# Reshaping a minibinder around a proline on a CARD domain

A proline, whose ring offers a small nonpolar surface among charged and polar neighbors, sits in a loop between two helices of a CARD domain-containing protein from Poeciliinae fish. A 90-residue minibinder was set against this site.

Target sequence: MFNKINFQTATDQELVKRVSTENITQLLEALVADSVLNELEKESILEKNPTRANKASDLFNTVIKKGDQACRKTIHHLTSLDSHLCSHLHLRSASSCTEGEFT

Starting binder: SPMIERKIERLIKLLIELGGEDNEDAKELRRALRRRASKSEVIDALEKVNKTLEKLHAKIWKDKKQKKKVKLIVKTADLSDKIIDELEAN

Modelled complex:
Amino acid sequence: MFNKINFQTATDQELVKRVSTENITQLLEALVADSVLNELEKESILEKNPTRANKASDLFNTVIKKGDQACRKTIHHLTSLDSHLCSHLHLRSASSCTEGEFT
Amino acid sequence: SPMIERKIERLIKLLIELGGEDNEDAKELRRALRRRASKSEVIDALEKVNKTLEKLHAKIWKDKKQKKKVKLIVKTADLSDKIIDELEAN
Repeated sequence: MFNKINFQTATDQELVKRVSTENITQLLEALVADSVLNELEKESILEKNPTRANKASDLFNTVIKKGDQACRKTIHHLTSLDSHLCSHLHLRSASSCTEGEFT
Repeated sequence: SPMIERKIERLIKLLIELGGEDNEDAKELRRALRRRASKSEVIDALEKVNKTLEKLHAKIWKDKKQKKKVKLIVKTADLSDKIIDELEAN
């Protein structure tokens, strides 16, 4: 619950804009390996969405629908792939804690 | 940067191939190059390009009669995203 709400808030604007093309590809592969997605879901996201922003938006909405564990796994992979992005989110959390932390 | 400007010129060519000489996104990118627009302004223009491509793709991506146009949209979007990635890395 807590992680899902925080993840949902982050995915609307900042996260979608900041995830690079390489990070999206790597994230999709990691989520298939973790069984958060299957191969058909990955292929559908890639085929339906021509831009990285669309791919990211579709992926994050899919993950949100799958529940809290899926969201936690996705945040874990994002942290691993882009520590600068996670530092930015943590800085915002420290400064504006509740809203930046996605409370 | 001369390398990014050449990529934007290539993007303009793809947009014209896709939507013709009167393509509004291509015109906006030309103006941005001409006036040496800021990084932020160029990214905003590229995001508008991406929104246009997303809308067009959504309408035709399943239409087998427009497969060539779909491939052109995907190629154009890939280049736009690459330019944004390079601008943000800087």

All structures and outcomes here came from a structure prediction model, and real binding may differ.

The proline was the target's P50, followed by T51 and R52. The binder faced it with helices 3 and 4 and the loop between them. Each variant applied one or more swaps to the running best, initially the starting binder, and was compared with it. Swap positions always refer to the binder.

## E to D at position 47, E to L at 54, I to Q at 84

In binder helix 3, E54 hydrogen-bonded to target T51 and rested against T51 and N54. Binder E47 grazed target K17, and I84 in helix 4 grazed target R52. The variant scored below the running best. L54 lay against target P50 and T51 without the hydrogen bond, while D47 and Q84 made no lasting contact. The missing bond was a plausible cause, though not an isolated one.

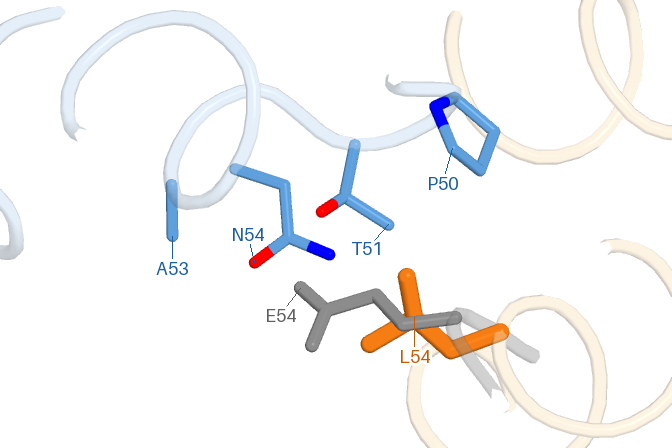
E to L at position 54 near target P50, T51 and N54, with the old side chain gray, the new one orange and target residues blue. Only one of the repeated predictions is pictured each time, with dashes for its possible hydrogen bonds; some don't hold up in repeat predictions, and the text doesn't count them.

## N to M at position 50, L to V at 53, E to G at 54

All three lay in binder helix 3, where N50 leaned on target T51, L53 brushed P50 and E54 bonded to T51. The predicted loss was large, and the model could not place the binder reliably. Glycine removes the bonding side chain and tends to loosen helices, so it may have contributed.

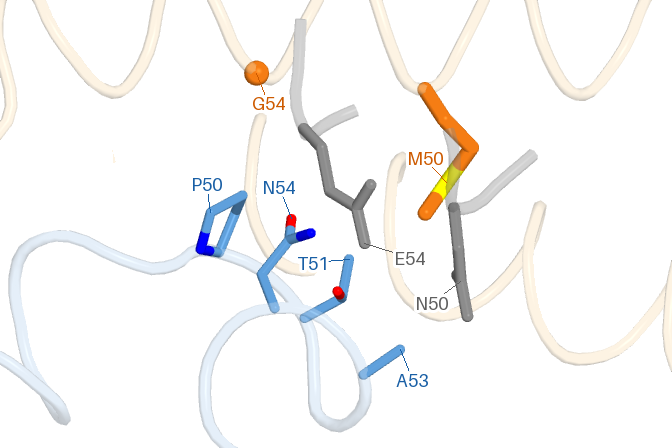
E to G at position 54 and N to M at 50, beside target P50, T51 and N54.

## E to D at position 47, A to L at 77, D to M at 81

In binder helix 4, A77 sat against target P50 and D81 hydrogen-bonded to the backbone of R52. Binder E47 only skimmed target K17. This combination scored far below the running best, with no dependable binding geometry. Leucine may have crowded the proline, and methionine is a poor substitute for a hydrogen-bonding carboxylate.

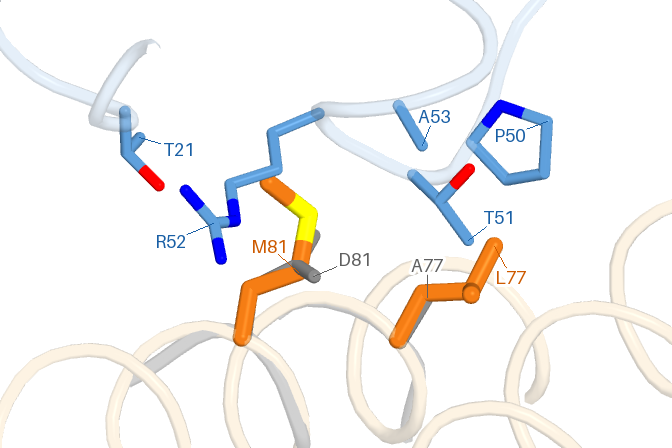
D to M at position 81 and A to L at 77, overlaid on the earlier pose near target P50, T51 and R52.

## E to V at position 54

This swap altered only binder E54, the hydrogen-bond partner of target T51. It was expected to reduce affinity. V54 merely grazed target P50, T51 and N54. A short, branched hydrocarbon cannot accept a bond from threonine, which suggested that polar chemistry mattered here.

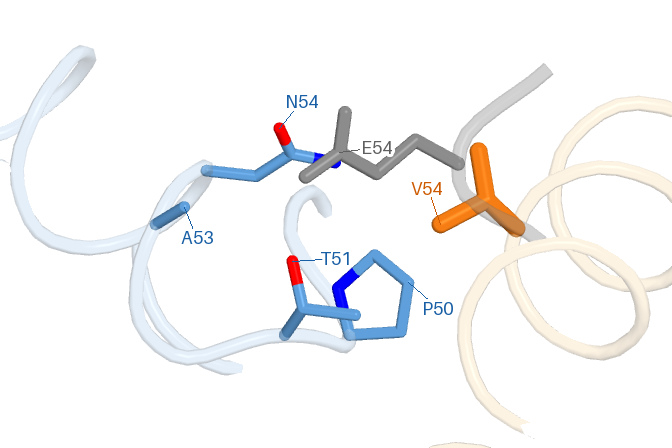
E to V at position 54, with target P50, T51 and N54.

## N to S at position 50, H to M at 57, D to V at 85, E to Y at 88

Binder H57, in helix 3, bonded to the backbone of target K48 and pressed against K48 and P50, while binder N50 met target T51. In helix 4, D85 bonded to target T21 and E88 brushed K17. A large predicted loss followed, leaving the binder's placement uncertain. Losing the bonding groups of H57 and D85 together could explain it.

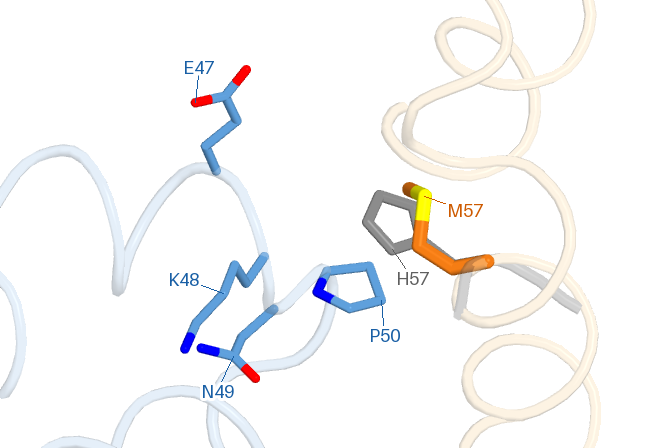
H to M at position 57, overlaid on the earlier pose near target K48, N49 and P50.

## H to S at position 57

Binder H57 both bonded to target K48 and covered part of P50. With serine there, the variant scored far below the running best and gave no trustworthy complex. Serine is polar, but probably too short to reach the K48 backbone or replace a ring against the proline.

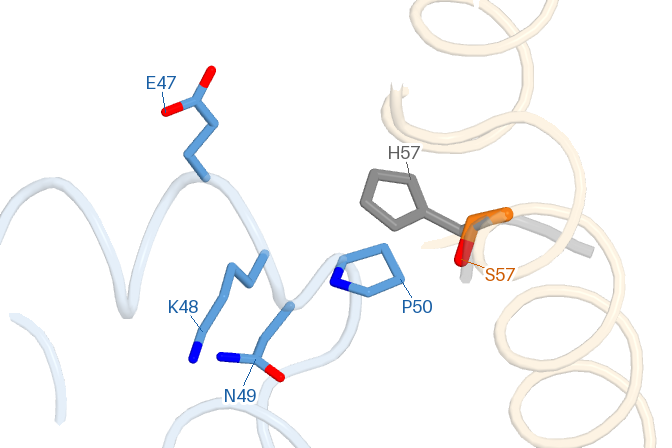
H to S at position 57, overlaid on the earlier pose beside target K48 and P50.

## N to L at position 50, W to N at 61, A to S at 77

Binder W61, in the connecting loop, lay across target E47 and K48. Binder N50 and A77 touched target T51 and P50, respectively. These swaps were expected to reduce affinity sharply, and no convincing arrangement emerged. Asparagine offers much less surface than tryptophan, one possible cause among the three changes.

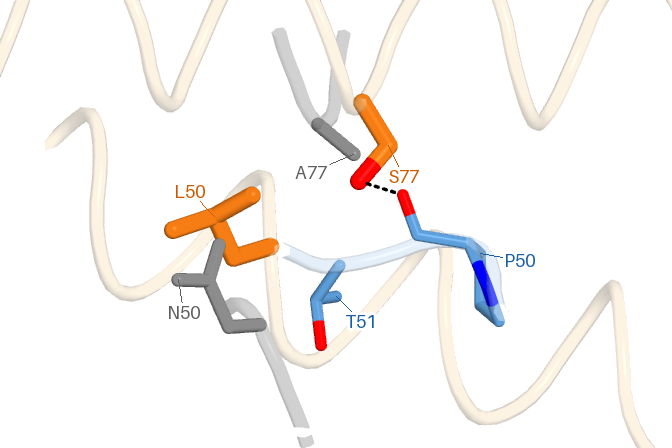
A to S at position 77 and N to L at 50, near target P50 and T51.

## E to M at position 47, D to M at 78, D to E at 81

Binder E47 and D78 lightly touched target K17 and P50, respectively, and D81 held the target's R52 backbone. The result was a large predicted loss, with the docking unresolved. Removing two negative charges near a site rich in lysine and arginine may have hurt. The effect of lengthening the acid at 81 could not be separated out.

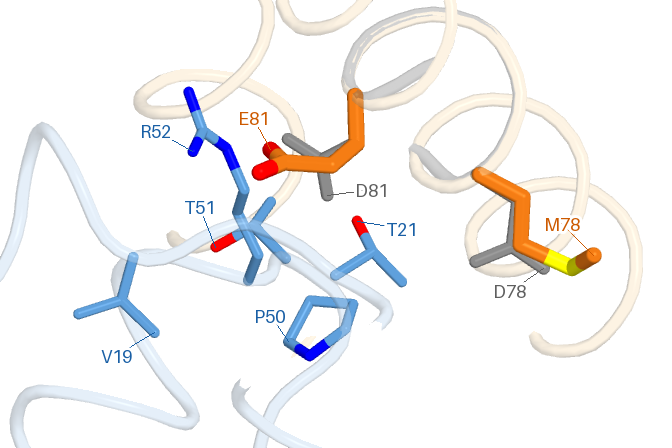
D to E at position 81 and D to M at 78, overlaid on the earlier pose near target P50, T51 and R52.

## A to M at position 77, E to Q at 88

Binder A77 put its methyl group against target P50, and E88 just reached target K17. The pair scored far below the running best, and the model settled on no clear position for the binder. Methionine may not have fitted beside the proline, although the lost charge at 88 could also have counted.

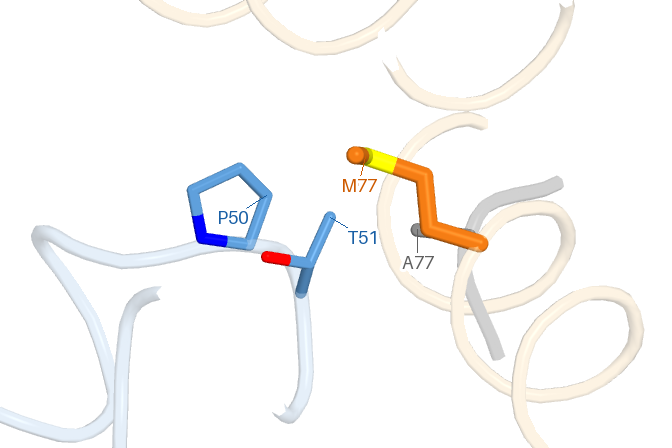
A to M at position 77, facing target P50 and T51.

## D to L at position 81

Binder D81 lay against target R52 and bonded to its backbone. Leucine alone brought a large predicted loss and no credible complex. It resembles aspartate in shape but cannot accept a hydrogen bond, so the carboxylate was probably what mattered.

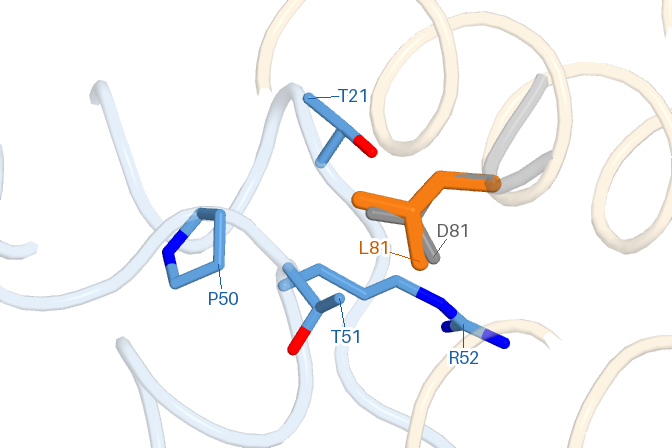
D to L at position 81, overlaid on the earlier pose near target T51 and R52.

## N to W at position 50

Binder N50 made a modest contact with target T51. Tryptophan in its place was expected to reduce affinity greatly, and the binder could no longer be docked with confidence. The double ring was probably too bulky for this spot.

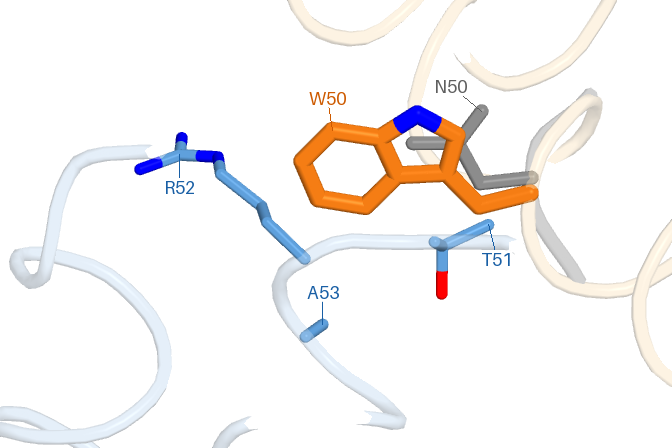
N to W at position 50, overlaid on the earlier pose beside target T51, R52 and A53.

## D to I at position 85

Binder D85 hydrogen-bonded to target T21. The isoleucine variant scored far below the running best, without a reliable model of the interface. Isoleucine has neither a bonding group nor a charge, which likely suited it poorly to the surroundings of target T21 and R52.

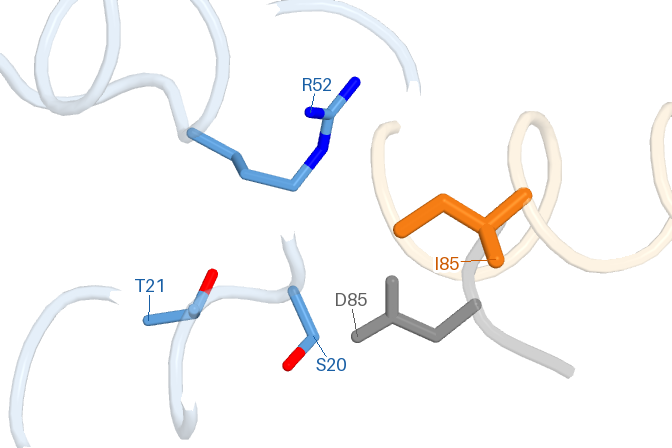
D to I at position 85, with target S20, T21 and R52.

## N to Q at position 50, W to Y at 61

Binder N50 rested on target T51, and W61 on target E47 and K48. Together the swaps gave a predicted gain, and the variant became the running best. Q50 and Y61 kept the same partners, while binder E54 added contact with target P50 and hydrogen bonds to the T51 backbone and N54. Helix 3 may have settled more closely against the target, but neither swap could be credited alone.

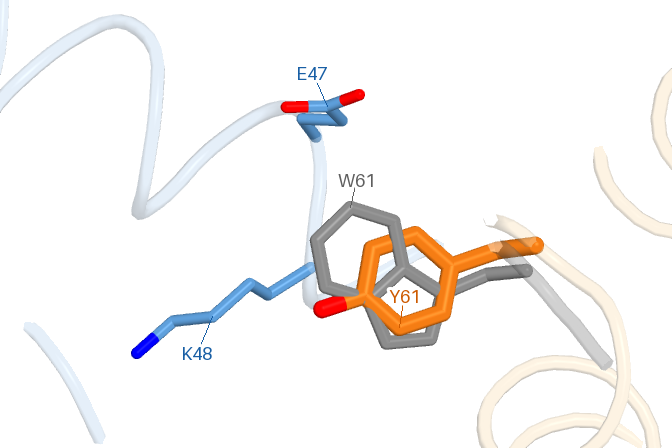
W to Y at position 61, against target E47 and K48.

## Y to D at position 61, A to H at 77, D to T at 85

Binder Y61 covered target E47 and K48, A77 touched P50, and D85 now formed a salt bridge with R52. This variant scored far below the running best, and its placement was unreliable. Each swap carried a plausible cost: an acid beside target E47, a ring crowding the proline, and a lost charge pair.

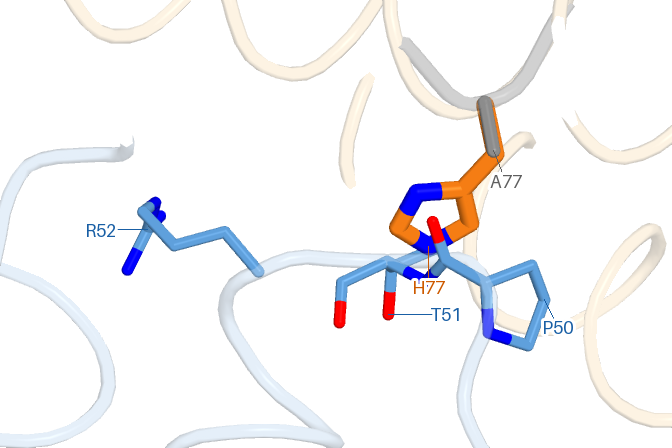
A to H at position 77, overlaid on the earlier pose near target P50, T51 and R52.

## E to D at position 54

Binder E54 touched target P50, T51 and N54, hydrogen-bonding to the last two. Shortening it by one carbon was expected to enhance affinity, and the swap was carried forward. D54 made the same contacts, so these did not explain the gain. A less flexible side chain may have held the carboxylate in place more easily.

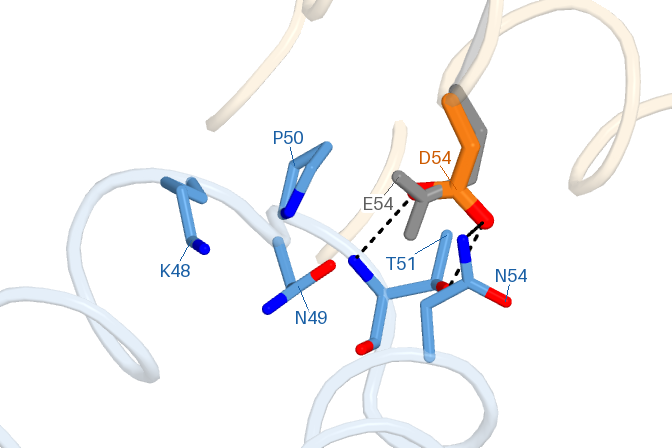
E to D at position 54, with target P50, T51 and N54.

## P to M at position 2, Q to E at 50, V to R at 74, D to E at 81

Binder P2, in helix 1, had no steady partner. Binder Q50 touched target T51, V74 in helix 4 grazed P50, and D81 bonded to the R52 backbone. The variant scored above the running best and replaced it.

M2 stayed off the interface, and E50 and E81 kept their predecessors' contacts. R74 lay on target P50 and bonded to the backbones of L46 and E47, though close to the like-charged K55. Binder E47 gained a salt bridge with target R18, I84 met R18, and I73 reached target P50. Meanwhile, binder D54 lost its bonds to target N54 and the T51 backbone, and A77 lost a contact with T51. The broader interface may have outweighed these losses. E81 had also appeared in a variant with a large predicted loss, so its own effect remained unknown.

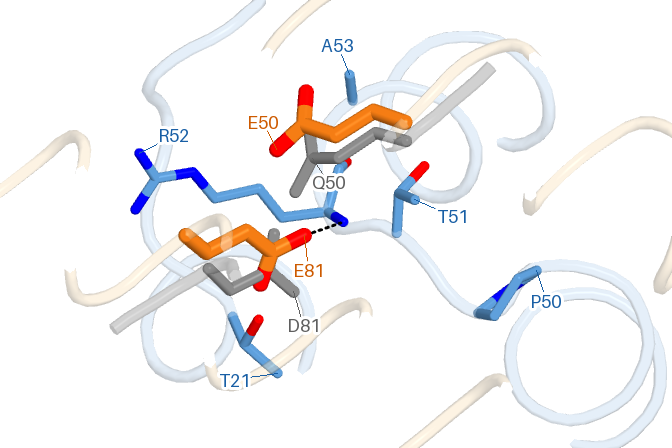
D to E at position 81 and Q to E at 50, near target P50, T51 and R52.

## R to K at position 30, V to A at 49, T to S at 76

These residues, in binder helices 2, 3 and 4, had no steady contact with the target. The outcome was a predicted gain, and all three swaps were kept. The new side chains also stayed off the interface, but binder E47 now leaned on target K17 and D54 regained its bond to the T51 backbone. Any benefit was presumably indirect, perhaps through how the helices fitted together.

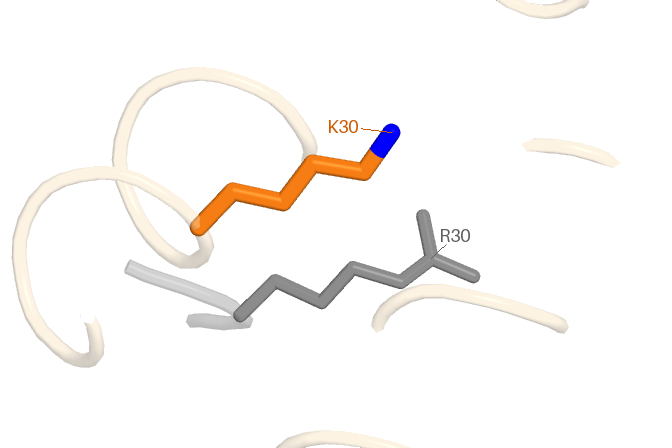
R to K at position 30, with no target residue close enough to draw.

## D to S at position 54, D to E at 85

Binder D54 bonded to the side chain and backbone of target T51, and D85 paired with target R52. A large predicted loss resulted, with no well-defined complex. Serine may have been unable to stand in for the carboxylate, or the longer acid at 85 may have misaligned the salt bridge.

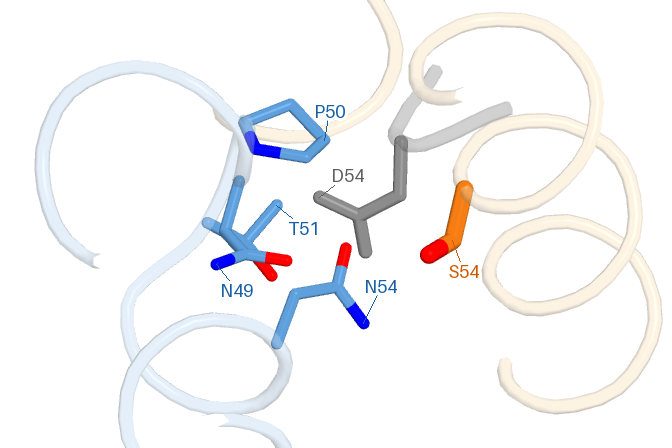
D to S at position 54, beside target P50, T51 and N54.

## What this target wants from a binder

The best design overall carried M2, K30, A49, E50, D54, Y61, R74, S76 and E81. It scored far above the starting binder, and its interface was predicted with confidence.

Final binder: SMMIERKIERLIKLLIELGGEDNEDAKELKRALRRRASKSEVIDALEKAEKTLDKLHAKIYKDKKQKKKVKLIRKSADLSEKIIDELEAN

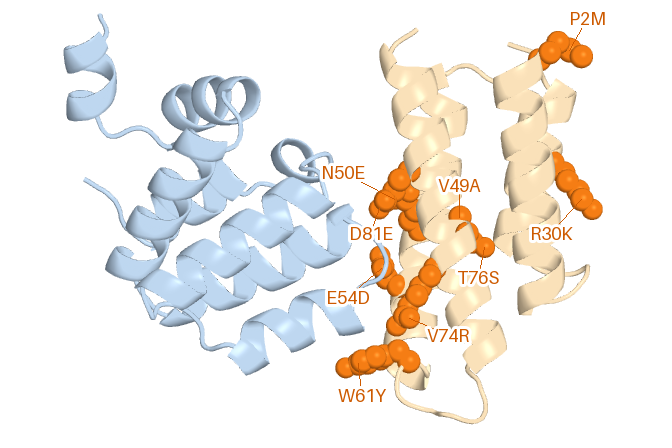
The final complex, with the target pale blue, the binder pale orange and side chains that differ from the start as orange spheres.

The predictions favored a close fit around target P50, supplied by binder H57, I73 and A77. Histidine at 57 also bonded to the target's K48 backbone. Every variant replacing A77 scored far lower, though always alongside other swaps. An aromatic ring at binder position 61 suited target E47 and K48.

Around this center, the model favored acids on the binder: aspartate at 54 for target T51, a carboxylate at 81 for the R52 backbone, and aspartate at 85 for the R52 charge. Binder E47 formed salt bridges with target K17 and R18, and E88 with R18, which I84 also touched. Binder position 50 accepted medium-sized polar side chains against target T51.

The clearest warnings came from single swaps. The predictions disfavored hydrocarbon side chains in place of the acids at 54, 81 and 85, serine in place of H57, and a bulky ring at 50.